Engineer: The target is the poly(3-hydroxyalkanoate) polymerase subunit PhaE from a Chloroflexota bacterium.

Target sequence: MKNSPDGQAPRDAQIGSDAAAESASERAALESVSTTLLMPGEDPSSPYIRDAEHWITVYSELYNFTVGILNRFRTEMAGLQKPAQEYLQSHDVVVHEEQIQRFAHRLAFWNRRLARLRARSGRAQTPTR

Starting minibinder: MKEYYAELAERLKKKMQEIIENAGLDPAVKELFERLIDIYIEEFEKWVKTSKSKGKFPAFEAIPQFFQTFVQLLKKKS

Co-folded model of the target and the binder:
């Protein structure tokens, strides 16, 4: 199963019914932290430098905010009741860590795009005639 | 400035509290999310003190969305 492609599913097969409840929960988590999940109004093909600068600001703020939450969470949870601590660590810590990675990924994307847009803007401002 | 951001923090806190009230969580899980709300509010207030985006926090609208997703992920199935 390591290299088996699952792209061969031409029928309208949905994920198996015995895992349907777990699949819905996993899908909700994936939608929450997926690198393809964009912010409202985010257009990754935007040609505008100003949009790239905006999204760099947004994702930098989210990254720093979420890192702060995770650090505080770990510090404060160390002194709490074990059942609650285990529940949060197995679920909420993982989701926050995945959001941090999502925000870092989106931030890297917009930094690269900003560089490309600035290079194109420099070529457009530099006369070719 | 401080009064305006205190009002924003209170609105954010109320939104997050409404989310956990509507989710039907076990009391122990709900208590944990209430502590998370306090952490979210404290980090928001720290961000406000260091932010150059006066009166605008572009991530403000995203915080309840991400919190709702966590709550829905942990919500027991109906």
């Amino acid at each position: 199963m390591k290299n088996s492609p699952d792209g061969q599913a031409p029928r309208d097969a949905q994920i198996g019914s015995d895992a349907a409840a777990e699949s819905a929960s996993e899908r909700a988590a994936l939608e929450s932290v997926s690198t393809t999940l964009l912010m409202p109004g985010e257009d990754p093909s935007s040609p505008y430098i100003r949009d790239a600068e905006h999204w760099i600001t947004v994702y930098s703020e989210l990254y720093n905010f979420t890192v702060g939450i995770l650090n505080r969470f770990r510090t404060e949870m160390a002194g709490l009741q074990k059942p609650a601590q285990e529940y949060l660590q197995s679920h909420d810590v993982v989701v926050h860590e995945e959001q941090i990675q999502r925000f870092a990924h989106r931030l890297a994307f917009w930094n690269r795009r900003l560089a490309r847009l600035r290079a194109r803007s420099g070529r457009a401002q530099t006369p070719t005639r | 400035m401080k009064e305006y951001y205190a009002e924003l923090a209170e609105r954010l806190k109320k939104k997050m509290q409404e989310i956990i009230e509507n989710a039907g969580l076990d009391p122990a899980v709900k208590e944990l999310f209430e502590r998370l709300i306090d952490i979210y509010i404290e980090e928001f207030e720290k961000w406000v003190k260091t932010s150059k985006s006066k009166g605008k926090f572009p991530a403000f609208e995203a915080i309840p969305q991400f919190f709702q997703t966590f709550v829905q992920l942990l919500k027991k199935k109906s």

Analyst: All the structures and binding effects discussed here are computed predictions, with no laboratory measurement behind them.

Engineer: Does binding get worse or better with R35F?

Analyst: Better, most likely. In the binder's second helix, Arg35 rests against the target's Leu80. Phe35 keeps that contact and adds the target's Glu76 and Leu88. A ring probably suits those leucines better than a charged side chain does. This mutant becomes the reference, the design that further swaps are made on and compared with.

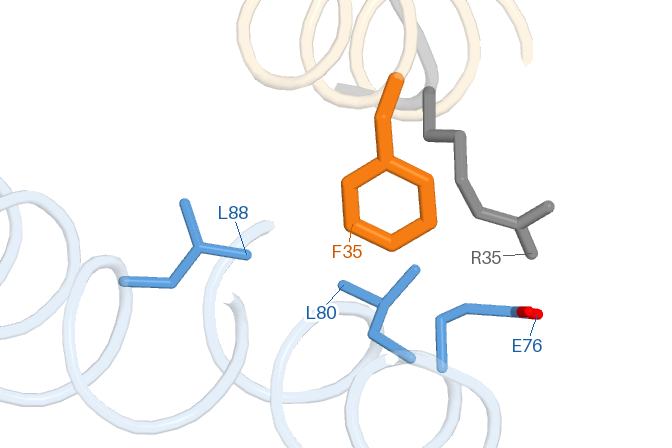
R35F beside the target's Glu76, Leu80 and Leu88, with the old side chain gray, the new one orange and target residues blue. Only one of the repeated predictions is pictured each time, with dashes for its possible hydrogen bonds; the discussion ignores those that don't recur across predictions.

Engineer: Judge V29F with K77L: does binding drop?

Analyst: No, it is predicted to climb sharply. In the second helix, Val29 only grazes the target's Tyr87, whereas Phe29 lies against Tyr87, Pro83 and Ala84. In the third helix, replacing Lys77 with leucine moves its contact from the target's His91 to Tyr87. Burying that tyrosine between nonpolar side chains may explain the gain, but the binder also shifts, and neither swap can take the credit alone. Both enter the reference.

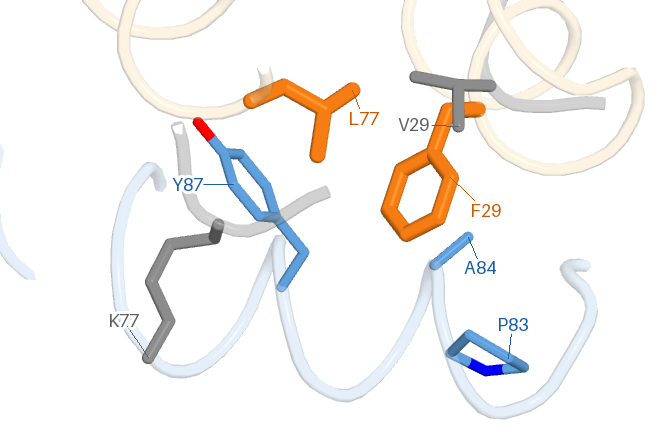
V29F and K77L with the target's Pro83, Ala84 and Tyr87, the old binder laid onto the new pose.

Engineer: What verdict would you give A62E?

Analyst: Unfavourable; predicted binding goes down. Ala62, in the binder's third helix, touches the target's Phe65. Glu62 instead meets the target's Met39 and Leu62 and forms a salt bridge with its Arg102. The bridge may not repay the cost of putting a charge among nonpolar residues. The reference keeps alanine.

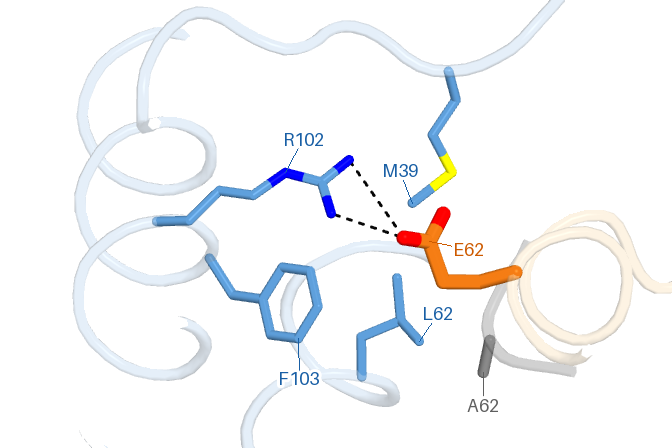
A62E with the target's Met39, Leu62, Arg102 and Phe103, the old binder laid onto the new pose.

Engineer: How do F44R, K52S and F66W together affect the bound state?

Analyst: It is strongly destabilised in the prediction. The binder's Phe44 and Phe66 both press against the target's Phe65, and Phe66 also meets the target's His96. Arg44 hardly reaches Phe65, Trp66 finds no lasting partner, and the binder shifts. Loop position 52 only skims the target as either lysine or serine. Breaking up the aromatic cluster is a plausible cause, though the swaps can't be separated. None is kept.

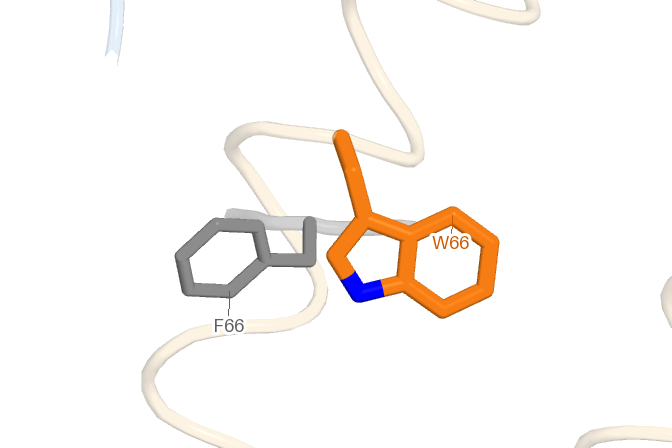
F66W, the old binder laid onto the new pose, with no target residue near enough to draw.

Engineer: Is binding worse or better with L36I, E43D and K76M?

Analyst: Much worse, most likely. The binder's Glu43 lies along the target's Phe65, Gly68 and Ile69 and forms a salt bridge with Arg72. The shorter Asp43 keeps the bridge but loses Phe65 and Gly68. Ile36 retains the target's Phe73 while trading Asp92 for Leu88, and Met76 settles against the target's His91, which Lys76 only brushes. Lost reach at 43 may contribute, but it isn't isolated. The reference stands.

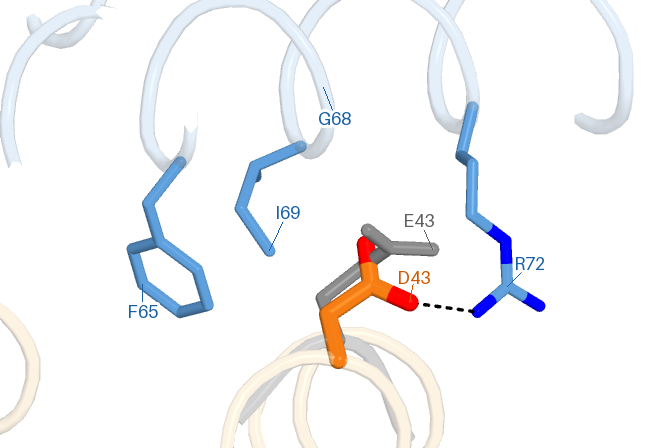
E43D with the target's Phe65, Gly68, Ile69 and Arg72.

Engineer: Does binding drop with E43D and S53D?

Analyst: Yes, it is expected to drop steeply, and this mutant can't be placed reliably on the target. In the reference, the binder's Ser53 hydrogen-bonds to the target's Glu61, which an aspartate could repel. Both mutants carrying Asp43 fare badly, hinting that glutamate's length matters, although each has other changes. Neither swap stays.

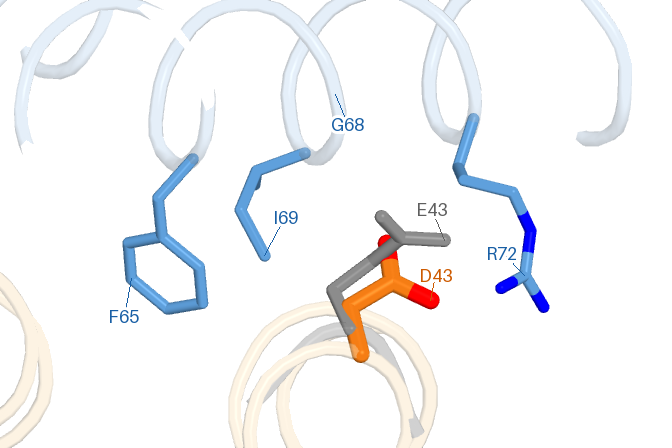
E43D with the target's Phe65, Gly68, Ile69 and Arg72, the mutant laid onto the earlier design's pose.

Engineer: What is your verdict on I39Y?

Analyst: Very unfavourable; computed binding goes far down. Ile39, in the binder's second helix, nestles among the target's Ile69, Arg72 and Phe73. With tyrosine, no trustworthy bound arrangement emerges, so its contacts are unknown. A long ring with a polar tip may fit poorly where a compact nonpolar side chain sits well. Isoleucine stays.

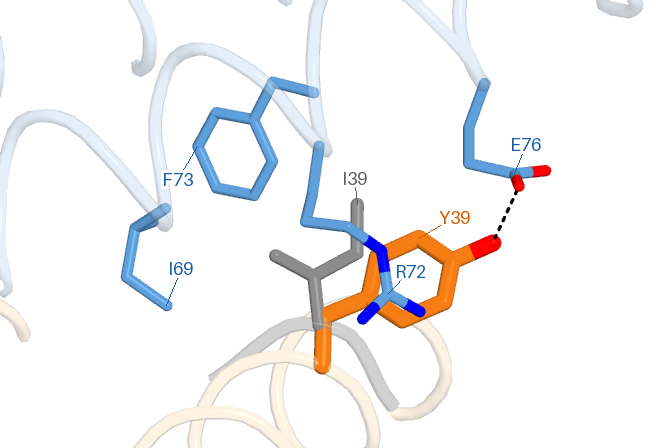
I39Y with the target's Ile69, Arg72, Phe73 and Glu76.

Engineer: How would you characterise the impact of P58S, A62L and L73E on the bound state?

Analyst: It is predicted to be stabilised. All three lie in the binder's third helix. Ser58 gives up proline's contact with the target's Val58. The binder's Leu62 keeps the target's Phe65 and adds the target's own Leu62, a nonpolar match that Glu62 couldn't offer. Glu73 preserves leucine's backbone hydrogen bond to the target's Tyr87 and adds another hydrogen bond to it, despite sitting near the target's like-charged Asp92. Their separate contributions are unknown, and all three join the reference.

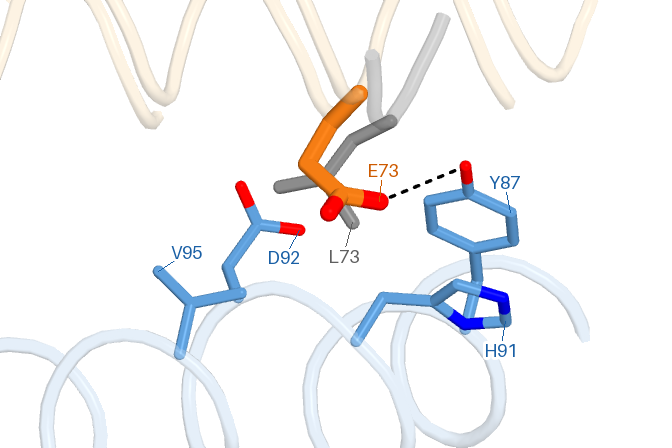
L73E with the target's Tyr87, His91, Asp92 and Val95.

Engineer: Does binding get worse or better with L36M and W47F?

Analyst: Worse, most likely. Met36 keeps leucine's contacts with the target's Phe73 and Asp92 and adds Leu88. Further along the second helix, Trp47 hydrogen-bonds to the target's Glu61, while Phe47 can only lean against it. The binder's Phe44 also loses the target's Phe65. Either swap could be responsible, and both are dropped.

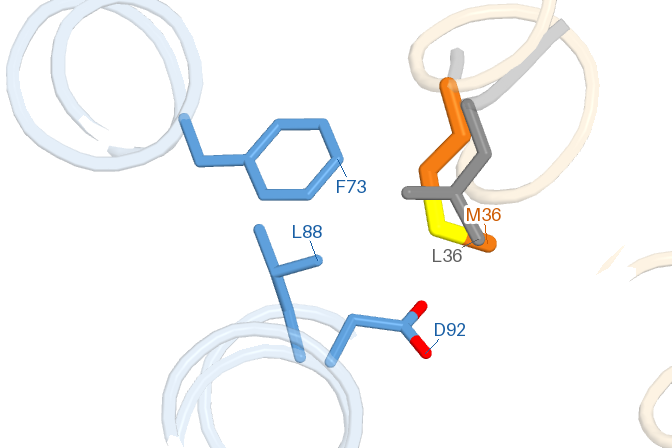
L36M with the target's Phe73, Leu88 and Asp92.

Engineer: Judge W47F alone: does binding drop?

Analyst: Yes, predicted binding drops. Phe47 touches the target's Glu61 and Phe65, but it lacks the ring NH that lets tryptophan donate a hydrogen bond to Glu61. The binder's Phe44 again loses Phe65. The missing bond is a reasonable explanation, and this swap could account for the previous decline too. Trp47 stays.

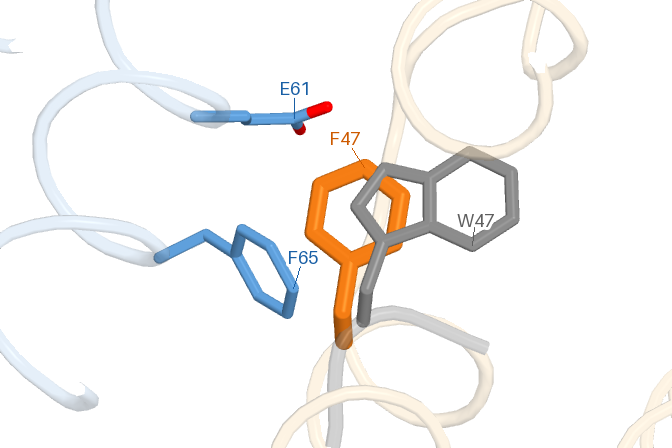
W47F with the target's Glu61 and Phe65, the old binder laid onto the new pose.

Engineer: What verdict would you give F29L, F35S and L62N?

Analyst: Strongly unfavourable; modelled binding falls, and the binder's placement becomes uncertain. In the reference, Phe29 covers the target's Pro83 and Tyr87, and Phe35 spans the target's Phe73, Glu76, Met77, Leu80 and Leu88. The binder's Leu62 meets the target's Leu62 and Phe65. Shrinking these side chains or making them polar presumably strips away nonpolar packing, though I can't apportion the loss. The reference is unchanged.

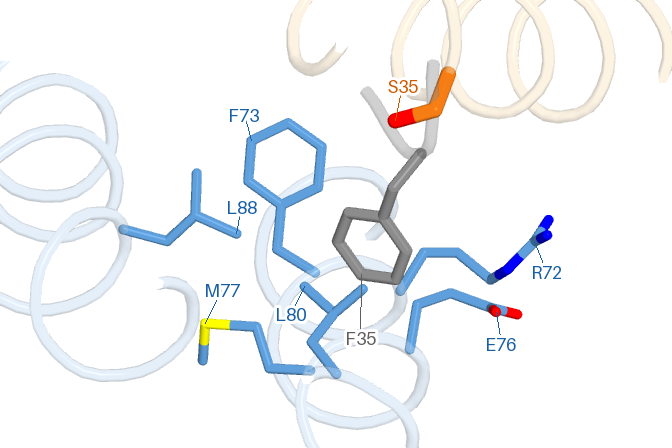
F35S with the target's Arg72, Phe73, Glu76, Met77, Leu80 and Leu88.

Engineer: What does K52E do to the bound state?

Analyst: It is essentially unaltered in the prediction. Neither lysine nor glutamate at this binder loop position keeps in contact with the target, which probably explains why reversing the charge matters so little. The reference keeps Lys52.

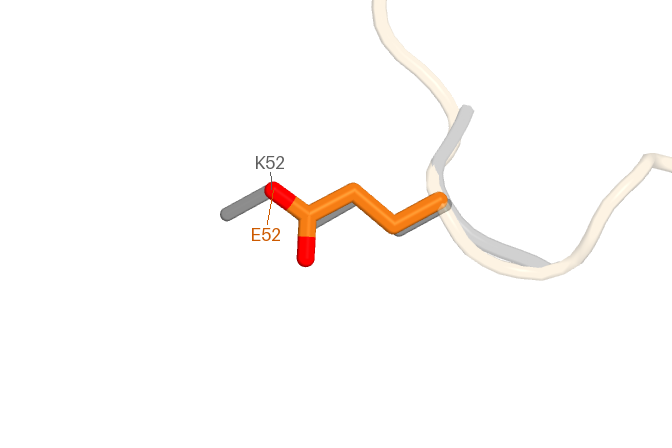
K52E, with no target residue near enough to draw.

Engineer: Is binding worse or better with I39Q?

Analyst: Far worse, most likely. Gln39 still meets the target's Arg72 and Phe73, but exchanges Ile69 for Glu76. The binder shifts, and its Ala28, Phe29 and Glu31 lose the target's Gln81, Pro83 and Leu80, respectively. Taken with the tyrosine result, this suggests that the site wants a compact, wholly nonpolar side chain. Ile39 remains.

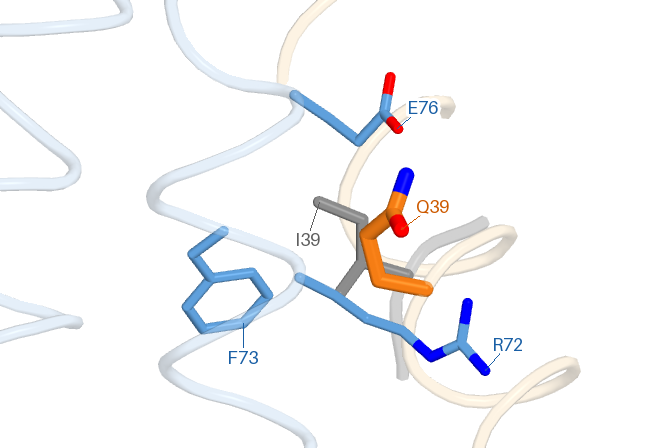
I39Q with the target's Arg72, Phe73 and Glu76, the old binder laid onto the new pose.

Engineer: Does binding drop with L62Y and E73Y?

Analyst: Yes, it is predicted to drop a long way. The binder's Tyr62 keeps the target's Phe65 but trades the target's Leu62 for His96. Tyr73 touches the target's Tyr87 without glutamate's hydrogen bonds, and loses His91 and Asp92. The binder shifts, and its Phe57 comes away from the target's Val58, Glu61 and Leu62. Either ring may be too bulky for its place. Neither is kept.

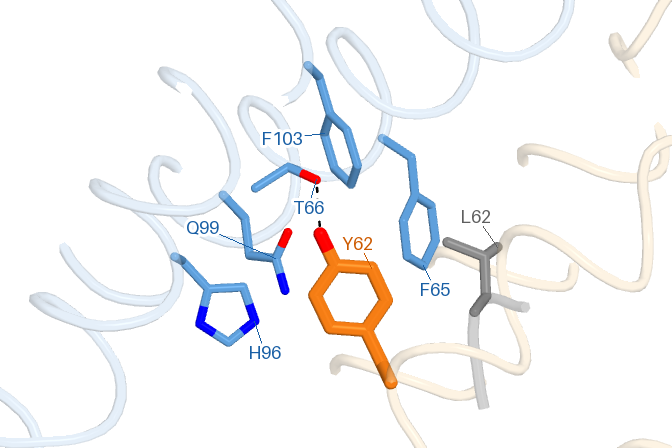
L62Y with the target's Phe65, Thr66, His96, Gln99 and Phe103, the old binder laid onto the new pose.

Engineer: What is your verdict on E61Y?

Analyst: Favourable; predicted binding goes up. The binder's Glu61, in its third helix, touches just the target's Met39. Tyr61 spreads across the target's Met39, Pro40, Trp55, Val58 and Leu62, a nonpolar patch that probably welcomes a ring more than a charge. The binder's Phe57 also moves onto the target's His54 and Thr57. The gain comes even though the binder's Ser53 loses its hydrogen bond to the target's Glu61. This is the new reference.

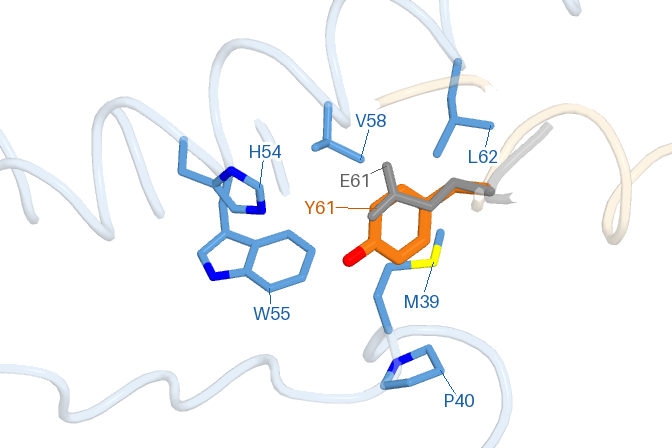
E61Y with the target's Met39, Pro40, His54, Trp55, Val58 and Leu62.

Engineer: How do W47F and S58P affect the bound state?

Analyst: It is destabilised, according to the prediction. Phe47 again touches the target's Glu61 and Phe65 but forfeits tryptophan's hydrogen bond. The binder's Ser58 now rests against that same glutamate, which Pro58 scarcely reaches. Since W47F is unfavourable alone in the earlier reference, proline need not be to blame. Both swaps are set aside.

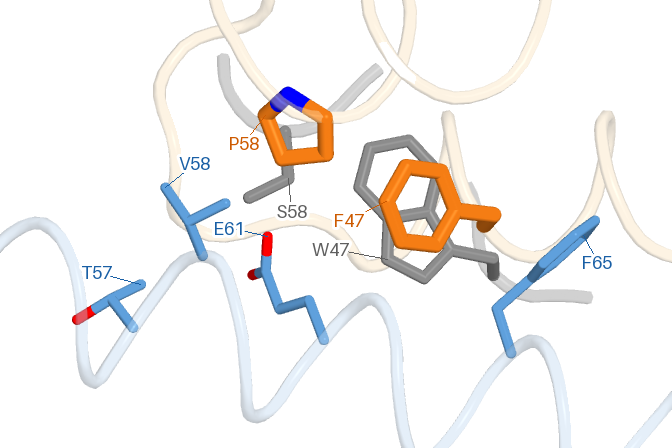
W47F and S58P with the target's Thr57, Val58, Glu61 and Phe65.

Engineer: Does binding get worse or better with L36M, K52S and I63L?

Analyst: Worse, most likely. Met36 again adds the target's Leu88 to Phe73 and Asp92, while binder positions 52 and 63 have no stable contact before or after. The binder's Phe57 loses the target's His54, Thr57 and Val58, but the swapped residues' own contacts don't explain why. The reference stands.

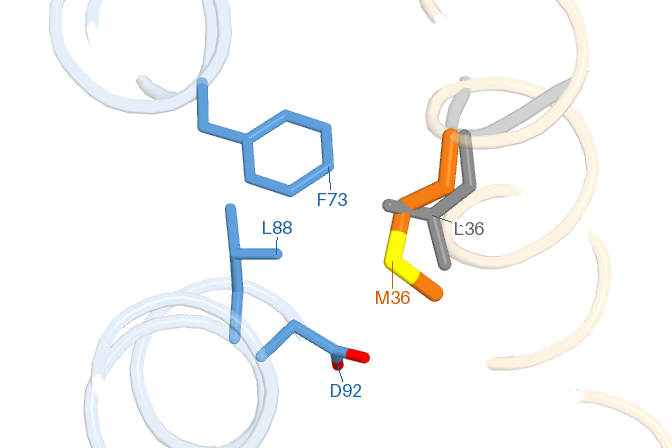
L36M with the target's Phe73, Leu88 and Asp92.

Engineer: Judge G55S: does binding drop?

Analyst: Yes, it is expected to drop. Gly55, early in the binder's third helix, makes no persistent contact, and Ser55 only grazes the target's Thr57, Val58 and Glu61. Meanwhile the binder's Phe44 loses the target's Phe65, and its Phe57 loses Thr57. Glycine may permit a backbone shape that serine disfavours, though the contacts don't establish that. Glycine stays.

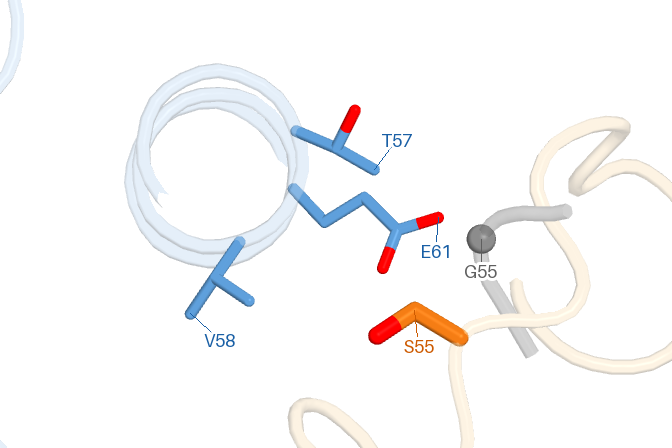
G55S with the target's Thr57, Val58 and Glu61.

Engineer: Which design is best overall?

Analyst: The reference carrying V29F, R35F, P58S, E61Y, A62L, L73E and K77L. It is predicted to bind far better than the start, and its interface is modelled with confidence.

Final sequence: MKEYYAELAERLKKKMQEIIENAGLDPAFKELFEFLIDIYIEEFEKWVKTSKSKGKFSAFYLIPQFFQTFVQELKKLS

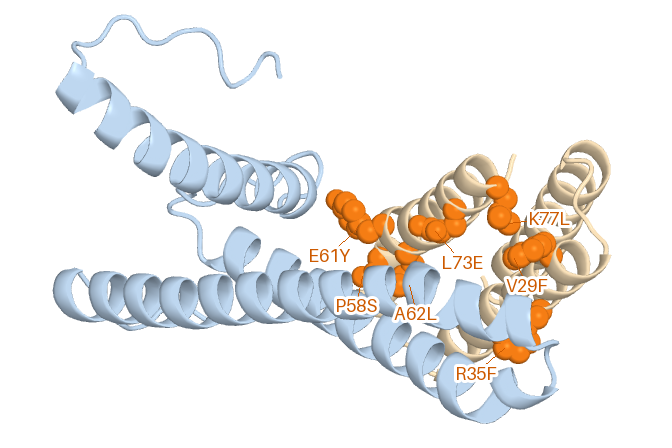
The final complex, with the target pale blue, the binder pale orange and the side chains that differ from the start as orange spheres.

Engineer: What does this target want from a binder?

Analyst: The predictions favour two helices that cover its nonpolar patches. Aromatic rings suit binder position 35, by the target's Phe73 and Leu80, and position 61, by its Met39, Pro40 and Trp55. Position 39 favours compact isoleucine against the target's Ile69, Arg72 and Phe73. With evidence only from combined swaps, the predictions also favour Phe29 and Leu77 around the target's Tyr87, leucine at 36 against its Phe73, and Phe44, Leu62 and Phe66 around its Phe65.

Among polar contacts, they favour the binder's Trp47 donating a hydrogen bond to the target's Glu61. More tentatively, they favour Glu43 reaching along the target's helix to Arg72, and Glu73 hydrogen-bonding around the target's Tyr87 and His91.

They argue against tyrosine or glutamine at binder position 39, phenylalanine at 47, serine in place of Gly55 and, less certainly, aspartate at 43. They also disfavour glutamate at 62, where even a new salt bridge comes with weaker predicted binding.